Swaps in a minibinder against a Corynebacterium DUF5318 protein

Our target is a DUF5318 domain-containing protein from Corynebacterium, with this sequence: MVEFQGQISHRFARAKTLAAWRANKVKQDTICDADSLLLAAAKFHGVPASTPCPICNKTNLREVLWVYGDELKRAAGSARSLTEIEQFAAAGLTFTVHRVEVCTNCKWNYLLMTAIAAPSYKSDT

We start from this 80-residue minibinder: DIFENYRGFGELFAFSPIAFRQLKKGLLLAETPAEAEIVRRAVENGFERSRRSGLADRSRERLAQELLREIDRRIERLRQ

Predicted starting complex, target first:
Amino acid sequence: MVEFQGQISHRFARAKTLAAWRANKVKQDTICDADSLLLAAAKFHGVPASTPCPICNKTNLREVLWVYGDELKRAAGSARSLTEIEQFAAAGLTFTVHRVEVCTNCKWNYLLMTAIAAPSYKSDT
Amino acid sequence: DIFENYRGFGELFAFSPIAFRQLKKGLLLAETPAEAEIVRRAVENGFERSRRSGLADRSRERLAQELLREIDRRIERLRQ
């Protein structure tokens, strides 16, 4: 079982960024800057988001979980399923998870949440 | 306050290209020198953590310095 600690939601910053773009204060190409690796991760390892892309309004918005941390060694910096994240935590690893949305059409991307994944002790008692 | 989230975020800078893009997006939202300074501190803290962990390299150092210069220019504009 996995426990998520220290969750930081970026949803208010996301809303302000989109409002600034709608008001023409921020150019689209500065926020639609996903690179080929992130686009590939979204396409092949992501899951469909529940809402359309906030920029292009197409159904190309996907969510990806990225994992980081020294304990992950070679797995660090990779896109992983929730099942794989649970397996890492069950092995006793503590690491960072980034939940990211990515539009494969217009390259919008935003970090939705940052959390620390750790082994859960409560579910094993 | 949305900038509260950035105070601790910079420690992930060296581990995540996504974090780097997010810090740049945070800078776009800064409307005061104080807000831009929060982003600046996040970049500094994240690079220092990468250096302590042995993960800093010349390309990450260059990117951090370029971002710090961009932030300093933004702070100057905001003070005018």

The site spans target strands bearing Trp66, Tyr68, His98, Tyr110 and Leu111, a helix bearing Ala13 and Lys16, and loops bearing Ile8, His10, Asp33 and Asp35. All structures and binding effects here are computed, not measured. Each trial is made from, and compared with, the current lead, initially the starting design.

1. We begin with Phe9→Tyr/Ile18→Leu/Lys25→Tyr. Binder Phe9 touches target His10 and Leu111, Ile18 touches target Trp66 and Val100, and Lys25 forms a salt bridge with target Asp33. Computed binding goes down sharply. No reliable pose emerges, and we cannot separate the three swaps.

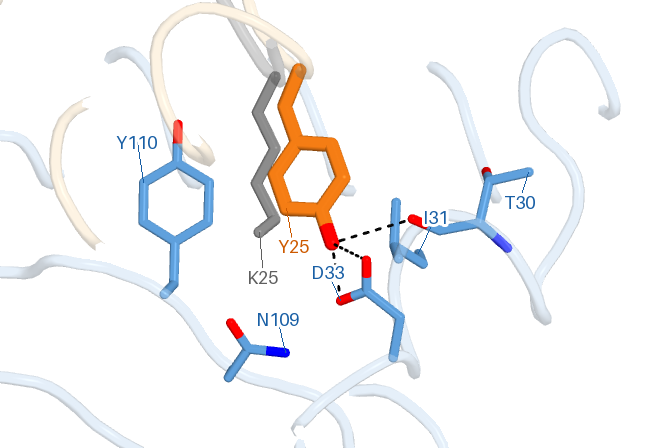
Lys25→Tyr near target Ile31, Asp33 and Tyr110, with the old side chain gray, the new one orange and target residues blue. These views use one predicted model apiece and draw its polar contacts as dashes; the text counts only contacts that most of the models share.

2. Now take Lys25→Pro. Besides pairing with target Asp33, this lysine in the binder's second helix lies against target Ile31 and Tyr110 and hydrogen-bonds to Asn109. The swap is predicted to weaken binding greatly, leaving the pose uncertain. Proline cannot make the salt bridge and probably also disturbs the helix.

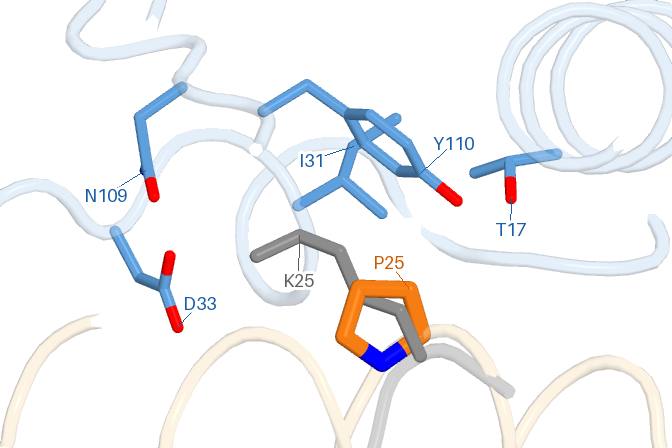
Lys25→Pro beside target Asp33, Asn109 and Tyr110.

3. Gln22→His changes a second-helix residue that touches and hydrogen-bonds to target Tyr110 and Leu111, the latter through its backbone. Computed binding goes up sharply, making this the current lead. His22 still touches both and adds packing and a hydrogen bond with target His10. Its ring plausibly ties that loop to the neighboring strand.

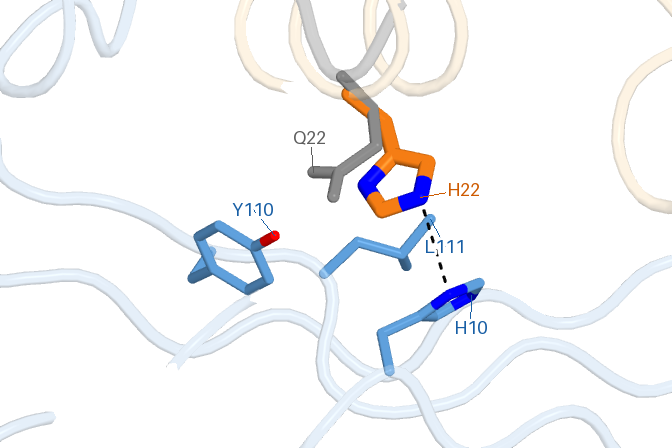
Gln22→His among target His10, Tyr110 and Leu111.

4. Consider Ile18→Asn/His22→Thr. On the second helix, Ile18 now sits among target Trp66, His98, Val100 and Leu111, while His22 reaches target His10. The pair is expected to reduce affinity. Asn18 retains only target Val100, and Thr22 loses target His10 despite bonding to the Leu111 backbone. Either a polar group in a largely nonpolar patch or the missing ring could be responsible.

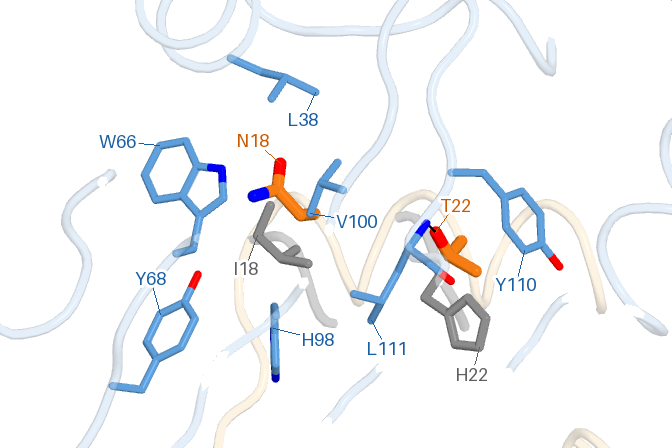
Ile18→Asn/His22→Thr with target Trp66, Val100, Tyr110 and Leu111.

5. In Ala14→Gly/Leu29→Ile, the binder's loop alanine has no lasting contact, and its second-helix leucine rests on target Lys16. This is predicted to impair binding severely. Ile29 adds target Thr17, but the binder shifts and its Ile2 leaves target Phe12 and Ala13. A looser loop or a β-branched side chain in the helix might cause that movement.

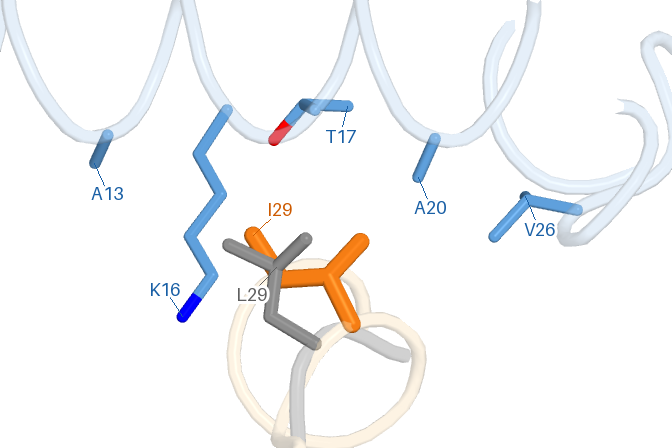
Leu29→Ile near target Ala13, Lys16 and Thr17.

6. Next is Ile2→Glu/Arg21→Tyr/Leu28→His. Binder Ile2 touches target Phe12, Ala13 and Lys16, Arg21 forms a salt bridge with target Asp35, and Leu28 meets target Val26. Computed binding goes down steeply, with no dependable pose. Losing two nonpolar side chains and a charge pair together may be too costly.

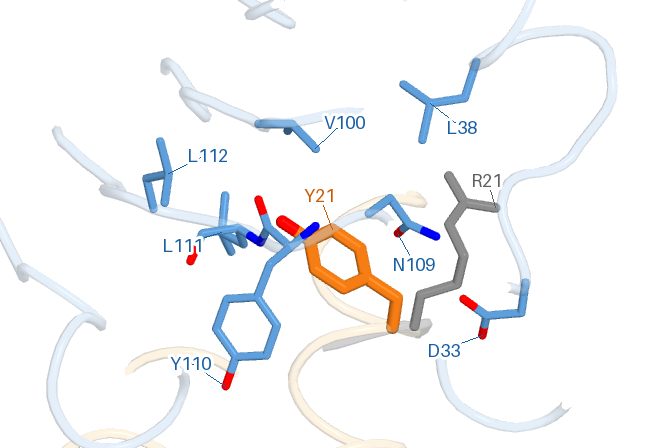
Arg21→Tyr, laid onto the earlier design's pose, near target Asp33, Leu38 and Tyr110.

7. Phe9→Leu replaces a first-helix ring that now touches target His98, Leu111 and Thr114. The swap is predicted to weaken binding. Leu9 keeps only target Leu111, and binder Phe13 loses target Thr96 and Thr114. In this setting, the smaller side chain seems to support the neighboring packing less well.

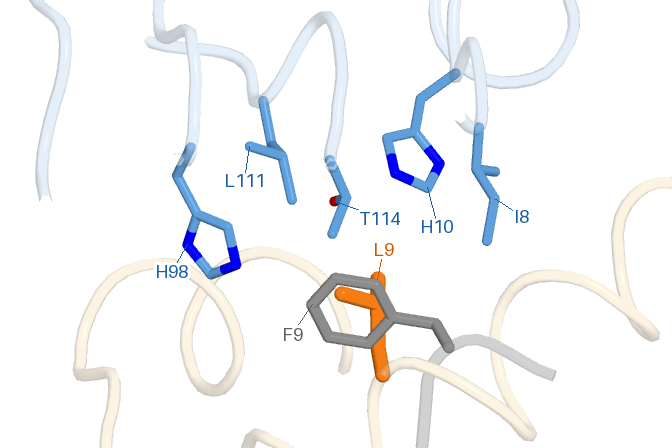
Phe9→Leu beside target His98, Leu111 and Thr114.

8. Phe9→Leu/Ala14→Pro combines that swap with one at the loop alanine, which lacks a steady partner. Computed binding goes up, and both swaps enter the current lead. Leu9 touches target Thr114, and Pro14 rests against target Tyr68. Comparison with trial 7 credits proline, which probably stiffens the loop while offering its ring to the tyrosine.

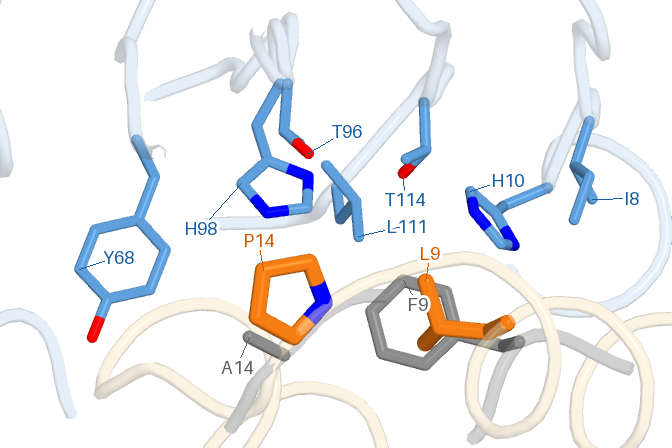
Phe9→Leu/Ala14→Pro with target Tyr68, His98 and Thr114.

9. We turn to Tyr6→Phe/Arg21→Tyr/His22→Thr. First-helix Tyr6 grazes target Ala13 and Tyr110, Arg21 pairs with target Asp35, and His22 bonds to target His10. The combination is expected to reduce affinity greatly. Phe6 settles against target His10 and Ala13, Tyr21 trades the salt bridge for a hydrogen bond, and Thr22 again loses target His10. Those losses probably outweigh the added packing.

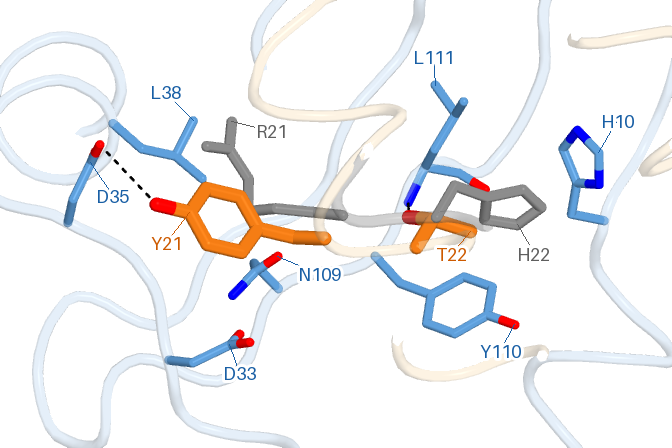
Arg21→Tyr/His22→Thr near target His10, Asp35 and Tyr110.

10. In Phe13→Ile/Arg60→Ala, the binder's loop phenylalanine covers target Ile8, Thr96, Thr114, Ala115 and Ile116, and its fourth-helix arginine hydrogen-bonds to target Tyr68. Computed binding goes down a long way. Ile13 touches only target His98, and Ala60 has no steady partner. The lost aromatic coverage is a plausible cause, although neither swap is tested alone.

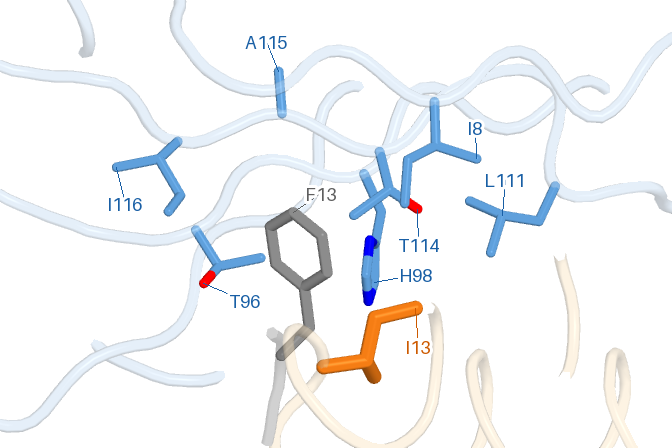
Phe13→Ile among target Ile8, Thr96, His98 and Ile116.

11. Phe15→Met/Arg60→Asn alters two binder residues that hydrogen-bond to target Tyr68, the loop phenylalanine through its backbone. Predicted binding is essentially unchanged, so the current lead stays. Both replacements only brush the tyrosine, while binder Pro17 gains contact with it. Neither original side chain appears essential, perhaps because neighbors compensate.

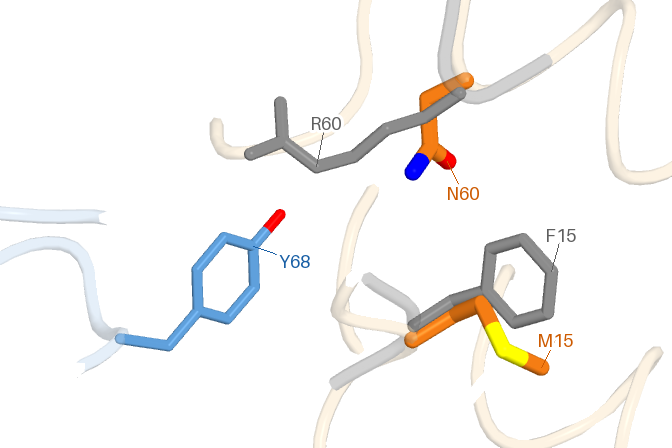
Phe15→Met/Arg60→Asn around target Tyr68.

12. Now consider Gly8→Arg/Leu29→Asn/Arg60→Ile. First-helix Gly8 scarcely reaches target Ile8, Leu29 touches target Lys16, and Arg60 bonds to target Tyr68. This is predicted to improve binding, and all three are carried forward. Arg8 lies against target Ile8, Ile60 only skims target Tyr68, and Asn29 adds hydrogen bonds to target Thr17 and the Ala13 backbone. Binder Glu31 also gains a salt bridge with target Lys16. Polar partners may suit that target helix, though no swap is isolated.

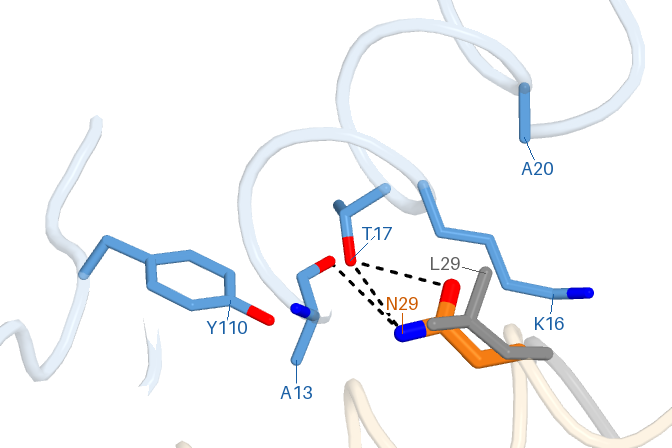
Leu29→Asn beside target Ala13, Lys16 and Thr17.

13. Arg8→Met replaces the binder arginine lying against target Ile8. Computed binding holds about level, and the swap is not kept. Methionine makes only glancing contact, suggesting that this packing contributes little.

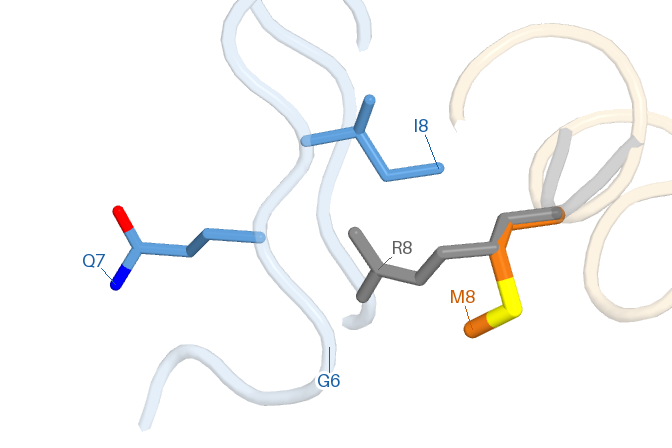
Arg8→Met near target Gly6, Gln7 and Ile8.

14. In Glu31→Asp/Ser50→Ala/Leu55→Val, the loop glutamate pairs with target Lys16, the third-helix serine grazes target Tyr68, and the loop leucine covers target Tyr68, Gly69 and Asp70. Expected affinity hardly moves, and the current lead stands. Asp31 preserves the salt bridge and Val55 keeps target Gly69 and Asp70, which may explain the tolerance. Ala50 makes no lasting contact.

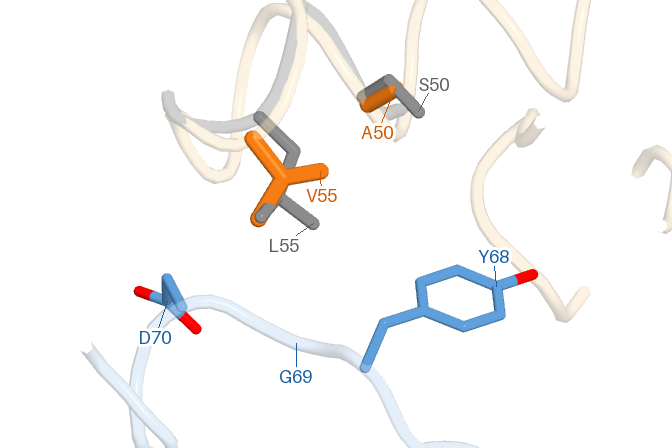
Ser50→Ala/Leu55→Val with target Tyr68, Gly69 and Asp70.

15. Ser16→Ala/Lys25→Glu changes a loop serine touching target Tyr68 and the lysine paired with target Asp33. The pair is predicted to impair binding heavily, and no trustworthy pose results. Glutamate would likely repel the aspartate, although the serine swap may contribute too.

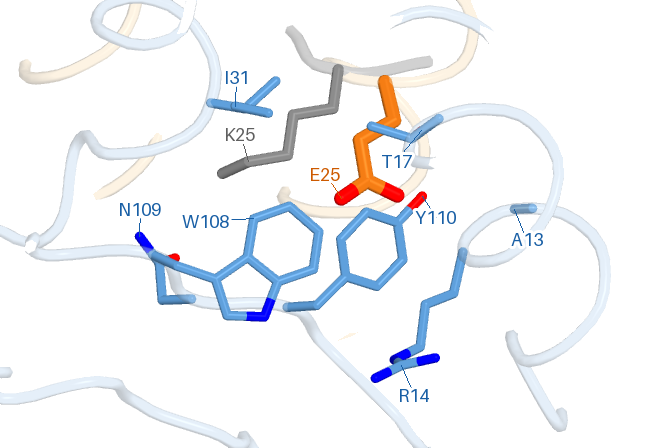
Lys25→Glu, laid onto the earlier design's pose, near target Ile31, Asn109 and Tyr110.

16. Take Arg8→Met/Ile18→Tyr/Leu55→Val. Binder Arg8 touches target Ile8, Ile18 fills the patch around target Val100, and Leu55 covers target Tyr68 through Asp70. Computed binding goes down sharply. Tyr18 reaches target Leu38 and keeps Trp66 but loses His98, Val100 and Leu111, while binder Met8 holds its contact and Val55 loosens. The other swaps are tolerated in trials 13 and 14, so an oversized tyrosine is the likeliest cause.

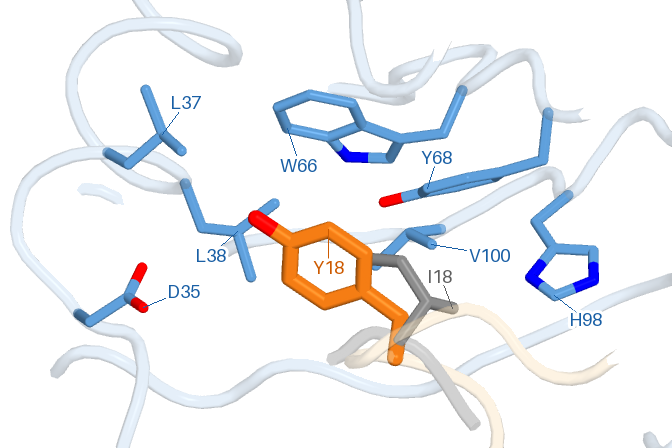
Ile18→Tyr among target Leu38, Trp66, His98 and Val100.

17. Ser16→Arg changes only the loop serine beside target Tyr68. It is expected to reduce affinity greatly. Arg16 still touches the tyrosine, but binder Ser53 and Leu55 lose target Asp70, and Leu55 also loses target Gly69. The long, charged side chain may crowd this corner and push those neighbors away.

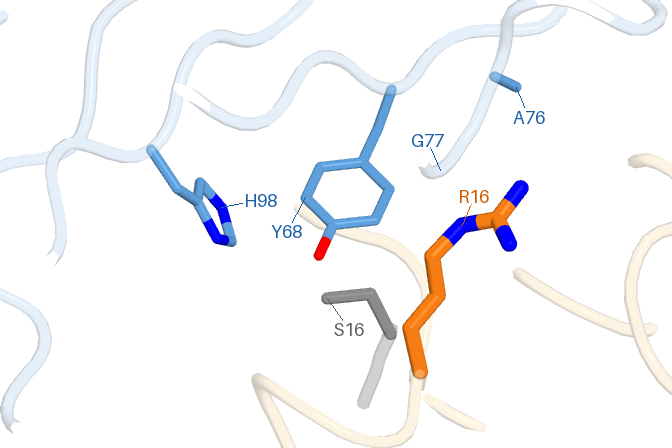
Ser16→Arg near target Tyr68 and His98.

The best design overall comes from trial 12 and is predicted to bind far more strongly than the start. Its sequence is: DIFENYRRLGELFPFSPIAFRHLKKGLLNAETPAEAEIVRRAVENGFERSRRSGLADRSIERLAQELLREIDRRIERLRQ

It carries Gly8→Arg/Phe9→Leu/Ala14→Pro/Gln22→His/Leu29→Asn/Arg60→Ile, and its interface is modelled with confidence.

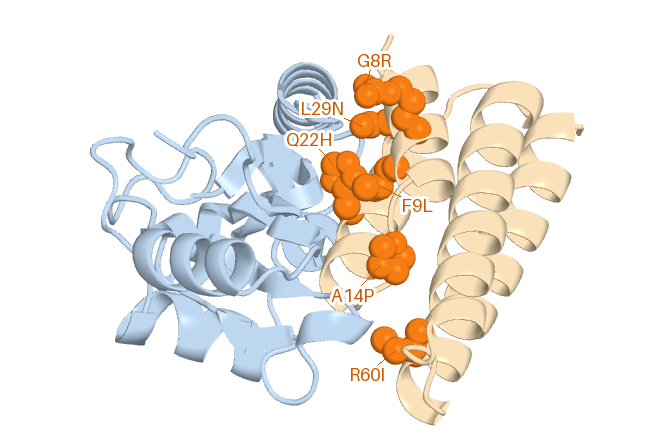
The whole final complex, with the target pale blue, the binder pale orange and side chains that differ from the start as orange spheres.

So what does this target want? On the binder's second helix, the predictions favor a compact nonpolar Ile18 against target Trp66 and Val100, His22 reaching target His10, and positive Arg21 and Lys25 facing target Asp35 and Asp33. In the preceding loop, they favor aromatic Phe13 across the target strands, with Pro14 and a small Ser16 beside target Tyr68. His22 and Pro14 have the clearest support, while polar Asn29 is favored only as part of a combination. Binder positions 8, 15, 50 and 60 appear more forgiving.

The predictions argue against proline at binder position 25 and arginine at 16. With less certainty, because those swaps come in groups, they also discourage polar or bulky residues at 18, losing the ring at 13 or 22, and removing either positive charge opposite the target's aspartates.